# Reading a nanobody interface, edit by edit

The target is a DUF370 domain-containing protein from a Candidatus Fermentithermobacillaceae bacterium: MAPWIPLDSGHVIHEGDIVAVIDWTQGKASRANRELVSYARAHGFLIEEGNDPKSLVLTRDKVFLLRASTRSIRKKMDRT

The starting binder is a 112-residue nanobody: EVQLVESGGGLVQAGGSLRLSCVASGINVSDALLAWYRQPPGNERDWVATILLELKLYADSVKGRFTVSRDNAKNTLYLQMNSLEPEDTATYYCWDMVNKIWGQGTLVTVSS

This is the structural model for those sequences.
Amino acid sequence: MAPWIPLDSGHVIHEGDIVAVIDWTQGKASRANRELVSYARAHGFLIEEGNDPKSLVLTRDKVFLLRASTRSIRKKMDRT
Amino acid sequence: EVQLVESGGGLVQAGGSLRLSCVASGINVSDALLAWYRQPPGNERDWVATILLELKLYADSVKGRFTVSRDNAKNTLYLQMNSLEPEDTATYYCWDMVNKIWGQGTLVTVSS
Repeated sequence: MAPWIPLDSGHVIHEGDIVAVIDWTQGKASRANRELVSYARAHGFLIEEGNDPKSLVLTRDKVFLLRASTRSIRKKMDRT
Repeated sequence: EVQLVESGGGLVQAGGSLRLSCVASGINVSDALLAWYRQPPGNERDWVATILLELKLYADSVKGRFTVSRDNAKNTLYLQMNSLEPEDTATYYCWDMVNKIWGQGTLVTVSS
């Protein structure tokens, strides 16, 4: 069972709730991904970790912008 | 009040197709963040697909076989399911991420 992915911000993500792990590269974010982030911010379910995020993680009920890379996130998911 | 009502489930043979509908009220599907989940018998709910505006995401197990779409005039979300397999047997639910509302579900049974 894959329990939890702890974040630098103190939040945790339950691995079973993860829908998508998407690169959030500076200047390369697709329009669709930018719209997802804007939607989450406007509705109060965006969690941002710092100023230079590298990944976007969509879960069942929140969107996370994380400093960890998608490779790092996926590696943590594989260990569990 | 937000409500989601699924329909279109039924019995279909492997290799067949079905289209599920999720009629919404209290929200506008044109700009809502909506998803399909499914719960196989005796198992947890698994994510199937998500839609927001032009964003469409699919679970690996359904990519290329399932398509999510919407009809804004009918305020309805669709899941087109092609090349169905017995492993697709489940109760299918719509999910509204913002309002945290599930529909009642519609049963899909795929026979071999």

The target's site includes helical residues Ala32, Glu35, Leu36, Tyr39 and His43, strand residues Val19, Leu58 and Lys62, and loop residues Phe45, Arg60 and Asp61. Numbering runs sequentially along each chain, without an antibody scheme.

All structures and binding outcomes here are computed, not measured. Each variant edits the baseline, the best binder so far, and is compared with it.

## 1. Asp31→Leu, Leu53→Asn and Leu55→Arg

The binder's Asp31 and Leu53 graze the target's Tyr39 and Glu35 respectively, while Leu55 rests on target Ala32 and Leu36. Say we make these edits: gain, loss or no real change?

A large predicted loss, with no reliable pose. Arginine may suit that nonpolar patch poorly, but the edits cannot be separated.

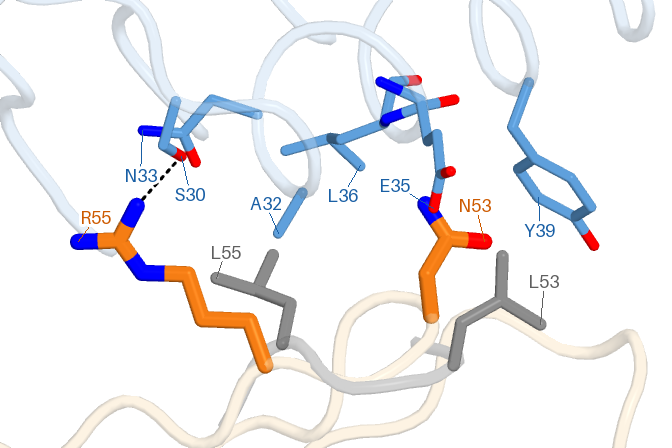
Leu55→Arg and Leu53→Asn near target Ala32, Glu35 and Leu36, with old side chains gray, new ones orange and target residues blue. The close-ups each come from a single predicted structure, whose polar contacts are dashed; the description keeps to bonds found in a majority of the models.

## 2. Leu33→Pro and Trp95→Asp

Binder Leu33 packs against target Tyr39 and Phe45, with a backbone hydrogen bond to Tyr39. Binder Trp95 lies against target Arg60 and hydrogen-bonds to its backbone. What is the net effect of replacing both?

A steep predicted loss, leaving the binder's placement uncertain. Proline restricts the backbone and aspartate removes a broad ring, so either could be responsible.

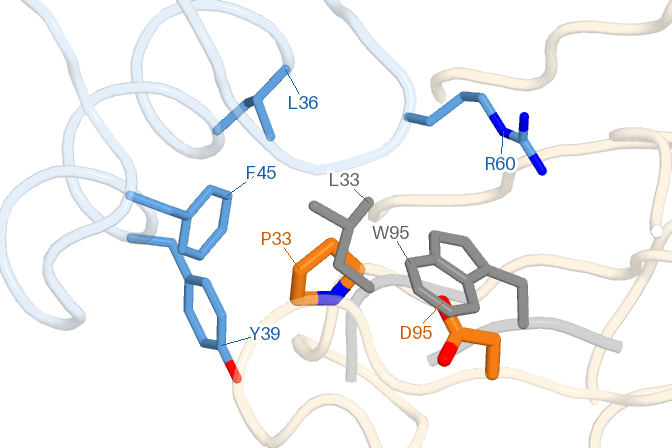
Leu33→Pro and Trp95→Asp with target Tyr39, Phe45 and Arg60.

## 3. Leu33→Asp

Binder Leu33 still sits against the target's Tyr39 and Phe45. Does aspartate here raise, lower or preserve binding?

It sharply lowers predicted binding, and no convincing complex emerges. Burying a charge against aromatic rings probably costs too much.

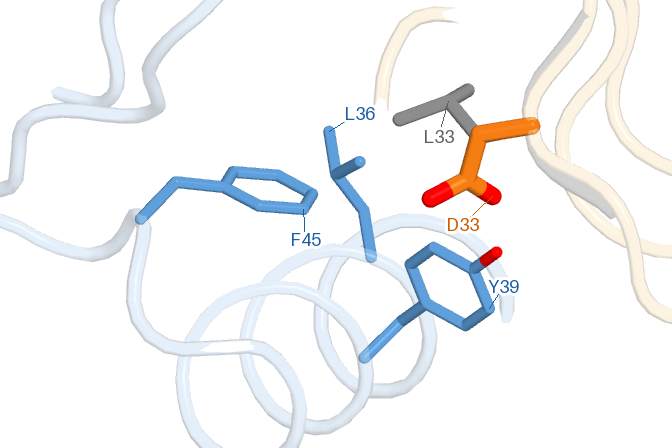
Leu33→Asp laid onto the earlier design's pose, beside target Leu36, Tyr39 and Phe45.

## 4. Leu53→Lys and Met97→Ile

Binder Leu53 brushes target Glu35, while Met97, in CDR3, reaches target Phe45, Leu58, Arg60, Asp61 and Lys62. Could you say whether these edits make the binder attach better?

Yes, it is predicted to attach better, and both edits enter the baseline. Lys53 still only brushes Glu35. Ile97 keeps Phe45, Arg60 and Asp61, while binder Leu33 loses Phe45. Fewer contacts hardly explain a gain, though lysine's charge near Glu35 or isoleucine's stiffer shape might help.

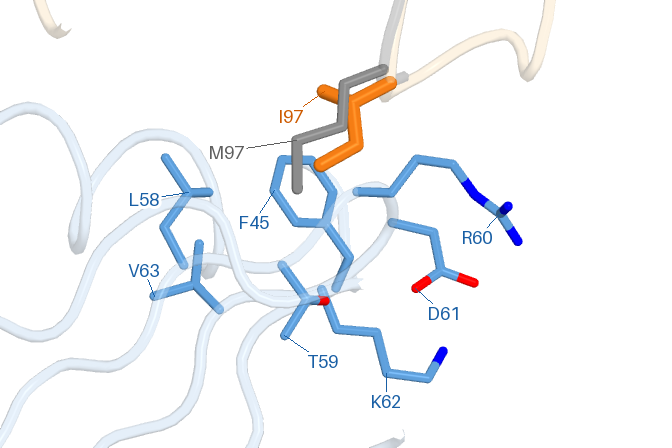
Met97→Ile among target Phe45, Leu58, Arg60, Asp61 and Lys62.

## 5. Leu52→Thr, Lys53→His and Leu55→Trp

In CDR2, Leu52 covers target Leu36 and Tyr39, Lys53 skims target Glu35, and Leu55 meets target Ala32 and Leu36. Can we order this variant without worrying about losing binding?

No, predicted binding drops heavily and the pose is unresolved. Threonine may cover too little of the helix, or tryptophan may crowd it.

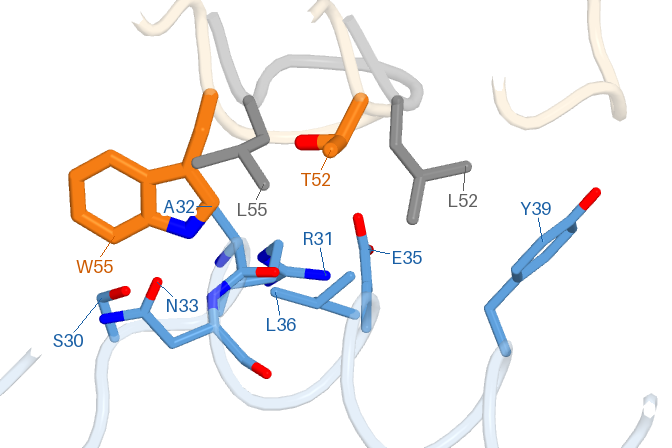
Leu55→Trp and Leu52→Thr laid onto the earlier design's pose, near target Ala32, Leu36 and Tyr39.

## 6. Asp31→Asn, Leu55→Ile and Val98→Ile

Binder Asp31 grazes target Tyr39, Leu55 lies on target Ala32 and Leu36, and Val98 nestles against target Tyr39, His43 and Phase-adjacent Phe45. Should we expect these edits to improve the binder?

No, expect a large decline, with no trustworthy pose. Each edit is chemically mild, which suggests that shape matters closely at one or more of these positions.

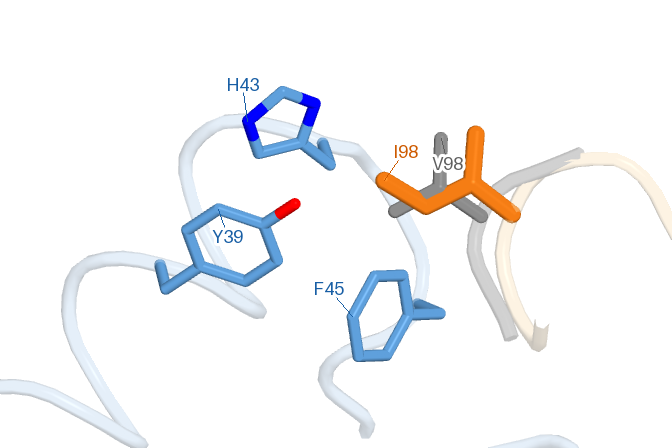
Val98→Ile beside target Tyr39, His43 and Phe45.

## 7. Trp95→Asp

Binder Trp95 packs on target Arg60 and bonds to its backbone. Say we introduce aspartate alone: does binding gain, lose or hold?

It loses heavily in the prediction, although Asp95 forms a salt bridge with Arg60. An ion pair apparently cannot replace the ring's packing and hydrogen bond.

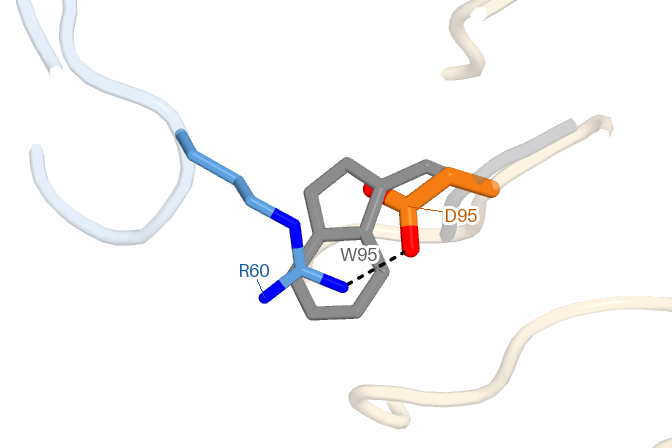
Trp95→Asp next to target Arg60.

## 8. Lys100→Arg

Binder Lys100 makes only slight contact with target Asp61. What is the net effect of arginine here?

Essentially none is predicted, so lysine stays. Arg100 forms a salt bridge with Asp61 but also approaches the target's positive Lys62, and the two effects may cancel.

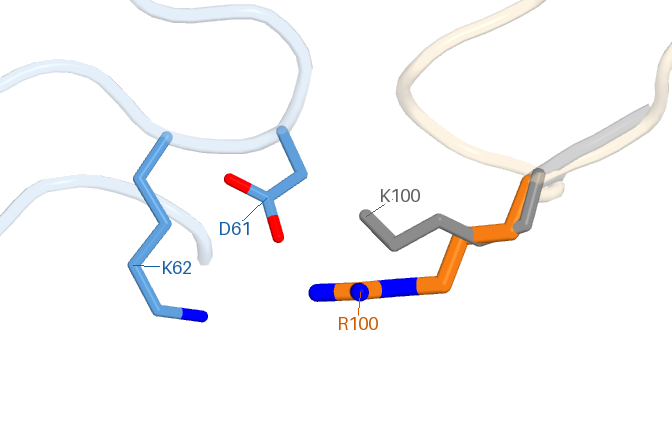
Lys100→Arg near target Asp61 and Lys62.

## 9. Leu55→Ala

Binder Leu55 spans target Ala32 and Leu36. Does trimming it to alanine raise, lower or preserve binding?

It lowers predicted binding greatly. Ala55 keeps Ala32 but loses Leu36, even as binder Leu33 picks up target Leu36 and Phase-adjacent Phe45. Leucine's bulk may help cover the helix or support its own loop.

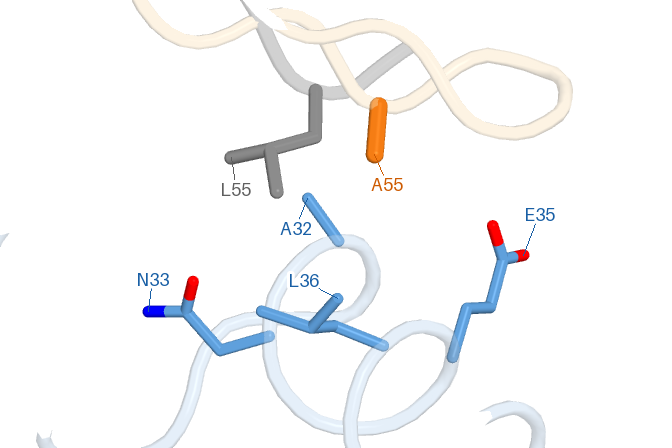
Leu55→Ala facing target Ala32 and Leu36.

## 10. Asp31→Tyr, Trp95→Glu and Ile97→Asp

Binder Asp31 skims target Tyr39, Trp95 holds target Arg60, and Ile97 meets target Phe45, Arg60 and Asp61. Would the binder attach better after these edits?

No, it is predicted to attach far less well, with no settled pose. Acids replace two packing side chains, and Asp97 might also repel Asp61, though no single edit can be blamed.

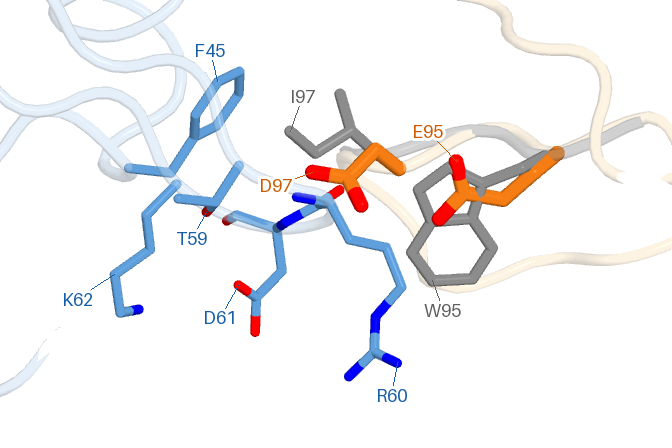
Ile97→Asp and Trp95→Glu laid onto the earlier design's pose, by target Phe45, Arg60 and Asp61.

## 11. Ala32→Val and Thr50→Trp

The binder's Ala32 hardly reaches target Tyr39, and its Thr50 hardly reaches target Val19 and Leu58. Can we order this pair without risking binding?

No, predicted binding drops. Val32 stays marginal, while Trp50 packs against target Val19, Leu36 and Leu58. The added contacts do not explain the decline, though either larger side chain could strain the fit.

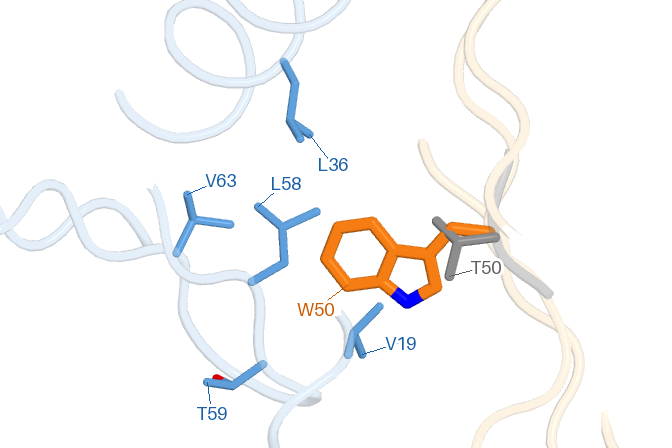
Thr50→Trp with target Val19, Leu36 and Leu58.

## 12. Leu52→Phe

Binder Leu52 rests on target Leu36 and Tyr39. If we introduce phenylalanine, should the binder improve?

Yes, improvement is expected, and Phe52 joins the baseline. The ring keeps both partners and adds target Glu35, while binder Leu33 gains target Leu36. Broader coverage of the helix seems to outweigh two apparent costs: binder Leu55 slips off target Ala32 and Leu36, and binder Glu54 nears the like-charged Glu35.

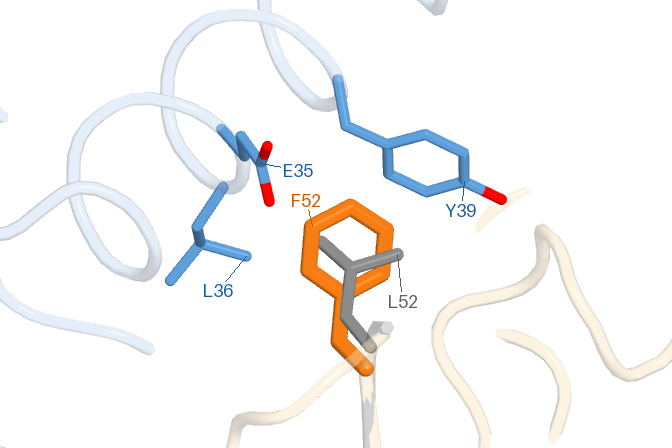
Leu52→Phe against target Glu35, Leu36 and Tyr39.

## 13. Ile97→Asn

Binder Ile97 packs against target Phe45, Arg60 and Asp61. Say we put asparagine there: gain, loss or no real change?

A predicted loss. Asn97 still touches Phe45 and Asp61 and now hydrogen-bonds to the backbone of Arg60. That bond probably fails to repay the cost of stripping water from an amide beside Phe45.

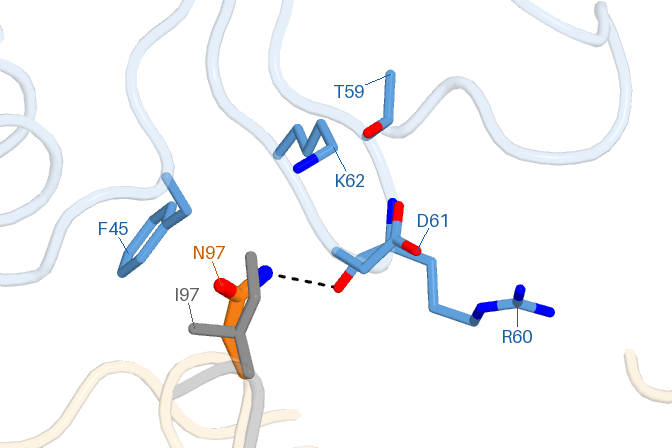
Ile97→Asn near target Phe45, Arg60 and Asp61.

## 14. Lys53→Tyr

Binder Lys53 lies just within reach of target Glu35. What is the net effect of tyrosine here?

A net loss in predicted binding. Tyr53 touches Glu35 just as lightly, so contacts offer no explanation. Lysine may supply a longer-range attraction to the acid.

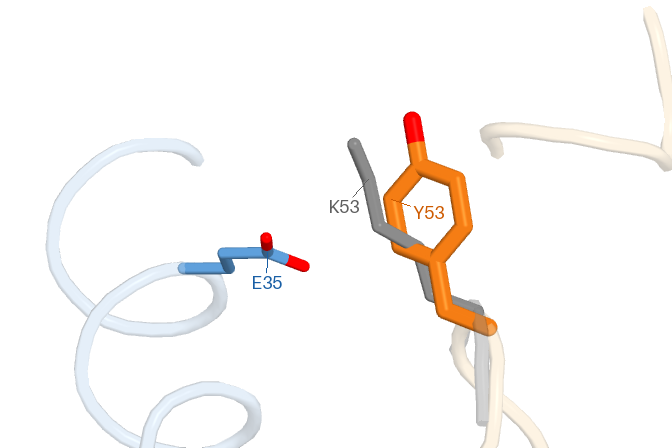
Lys53→Tyr beside target Glu35.

## 15. Leu33→Met, Phe52→Lys and Glu54→Tyr

Binder Leu33 and Phe52 both press on target Leu36 and Tyr39, with Leu33 keeping its backbone bond to Tyr39. Phe52 also meets target Glu35, which lies near binder Glu54. Do these edits raise, lower or preserve binding?

They lower predicted binding severely, and no dependable pose remains. Trading a ring for a charge over Leu36 is a plausible cause, but it is not isolated.

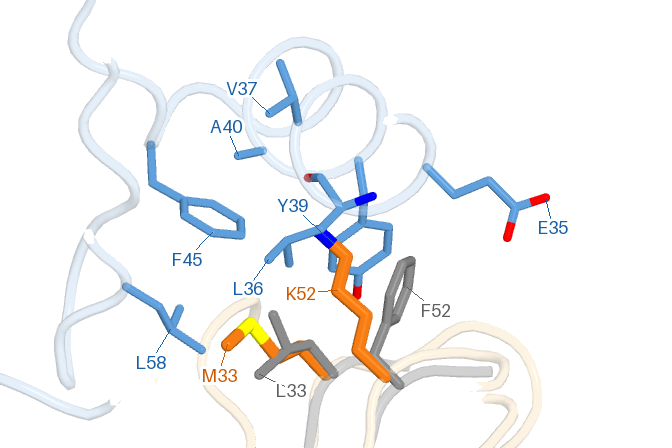
Leu33→Met and Phe52→Lys laid onto the earlier design's pose, near target Glu35, Leu36 and Tyr39.

## 16. Leu33→Phe, Lys53→Leu and Ile97→Met

Binder Leu33 contacts target Leu36 and Tyr39, Lys53 grazes target Glu35, and Ile97 sits on target Phe45, Arg60 and Asp61. Could you say whether this variant attaches better?

No, it is predicted to attach much less well. Phe33 adds target Phe45 and Leu58, Leu53 packs on Glu35, and Met97 regains target Leu58 and Lys62. However, binder Lys100 loses a hydrogen bond that the baseline makes to the backbone of Asp61. The variant undoes an earlier favorable pair of edits, and Phe33 may crowd the interface too.

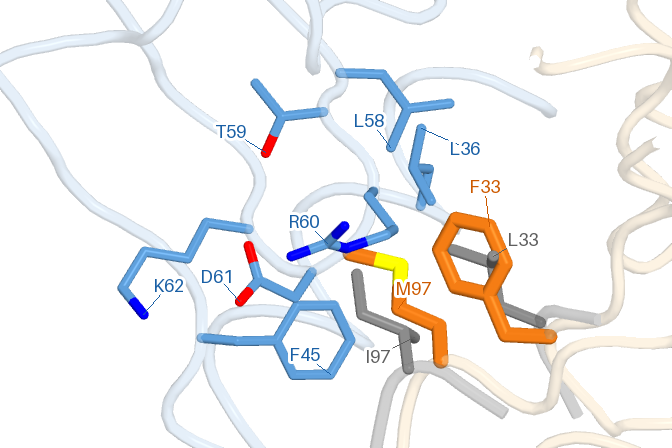
Ile97→Met and Leu33→Phe among target Leu36, Phe45, Leu58 and Asp61.

## 17. Lys53→Glu, Ile97→Val and Lys100→Gly

Binder Lys53 brushes target Glu35, Ile97 meets target Phe45, Arg60 and Asp61, and Lys100 bonds to Asp61's backbone. Can we order these edits without fear for binding?

No, predicted binding falls a long way and the binder cannot be placed with confidence. Repulsion from Glu35, thinner packing and a floppier CDR3 could each contribute.

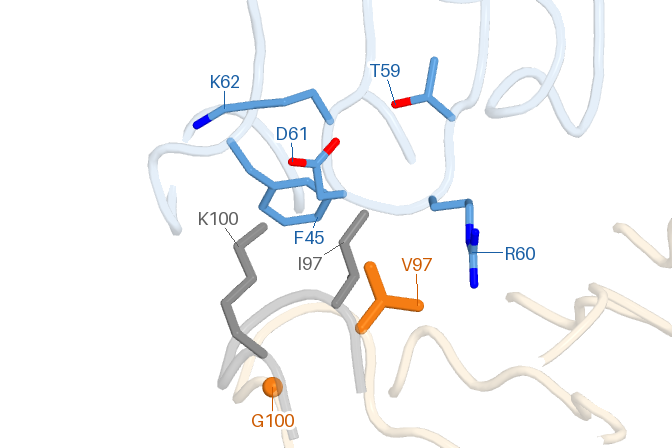
Ile97→Val and Lys100→Gly by target Phe45, Arg60 and Asp61.

## 18. Asn28→Ser, Leu57→Phe and Val98→Ala

Binder Asn28 has no steady target contact, Leu57 skims target Val19, Ala20 and Leu58, and Val98 packs on target Tyr39, His43 and Phe45. Should we expect these edits to help?

Yes, improvement is expected, and all three enter the baseline. Ser28 likewise makes no lasting contact, while Phe57 settles onto the target's Val19, Ala20, Ile22 and Leu58. Ala98 keeps Tyr39 and His43 but releases Phe45, which binder Leu33 regains. Binder Leu55 also recovers target Ala32, and Ile97 reaches target Lys62. Better coverage of the nonpolar strands and more room near Phe45 are both plausible reasons.

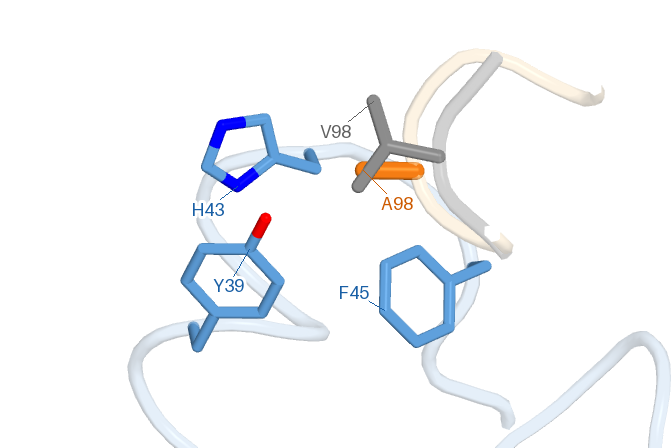
Val98→Ala beside target Tyr39, His43 and Phe45.

## 19. Phe52→Tyr

Binder Phe52 lies across target Glu35, Leu36 and Tyr39. Say we make it tyrosine: gain, loss or no real change?

No real change is predicted, so phenylalanine stays. Tyr52 keeps the packing and hydrogen-bonds to the backbone of Glu35, while binder Lys53 forms a salt bridge with Glu35. These polar bonds may merely replace bonds to water.

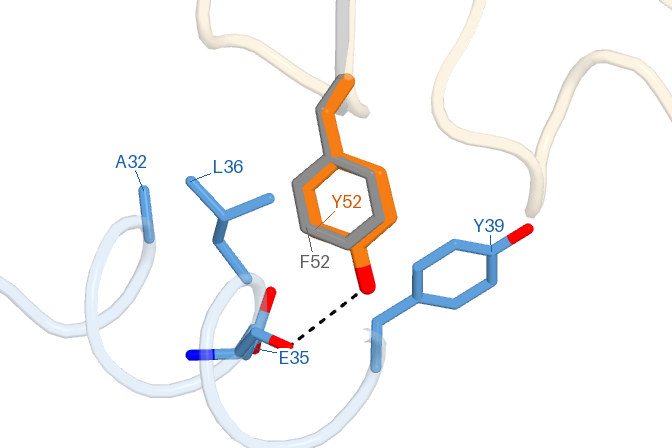
Phe52→Tyr with target Glu35, Leu36 and Tyr39.

## What this target wants

The best design is variant 18, which has a confidently modelled interface and is predicted to bind far better than the start: EVQLVESGGGLVQAGGSLRLSCVASGISVSDALLAWYRQPPGNERDWVATIFKELKFYADSVKGRFTVSRDNAKNTLYLQMNSLEPEDTATYYCWDIANKIWGQGTLVTVSS

It carries Asn28→Ser, Leu52→Phe, Leu53→Lys, Leu57→Phe, Met97→Ile and Val98→Ala.

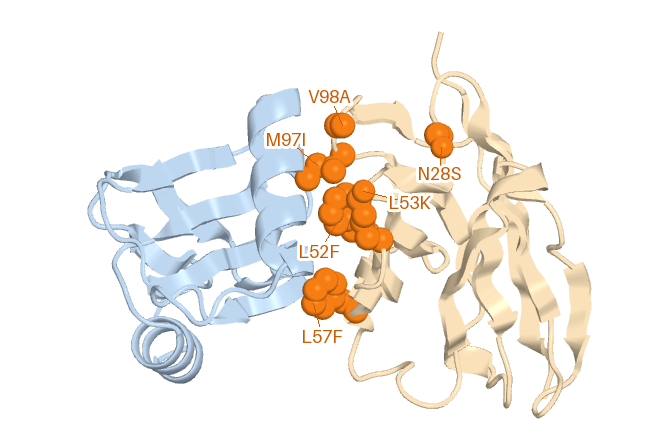
The whole final complex, with the target pale blue, the binder pale orange and side chains that differ from the start as orange spheres.

Along the target's helix, the predictions favor nonpolar cover from binder Leu33, Leu55 and an aromatic ring at 52, either phenylalanine or tyrosine. At binder position 53, near target Glu35, they prefer lysine to tyrosine. The target's strands are covered by binder Phe57 and framework Trp47.

At the target's Arg60 loop, they favor binder Trp95 and a nonpolar Ile97, with framework Tyr37 alongside and lysine or arginine at 100. A small Ala98 fits against target Tyr39 and His43, although it and Phe57 are only tested together with Ser28.

The predictions disfavor aspartate at binder positions 33 and 95, asparagine at 97 and alanine at 55. Extra contacts and salt bridges do not reliably help, so the models favor keeping well-fitted nonpolar packing over trading it for a polar bond.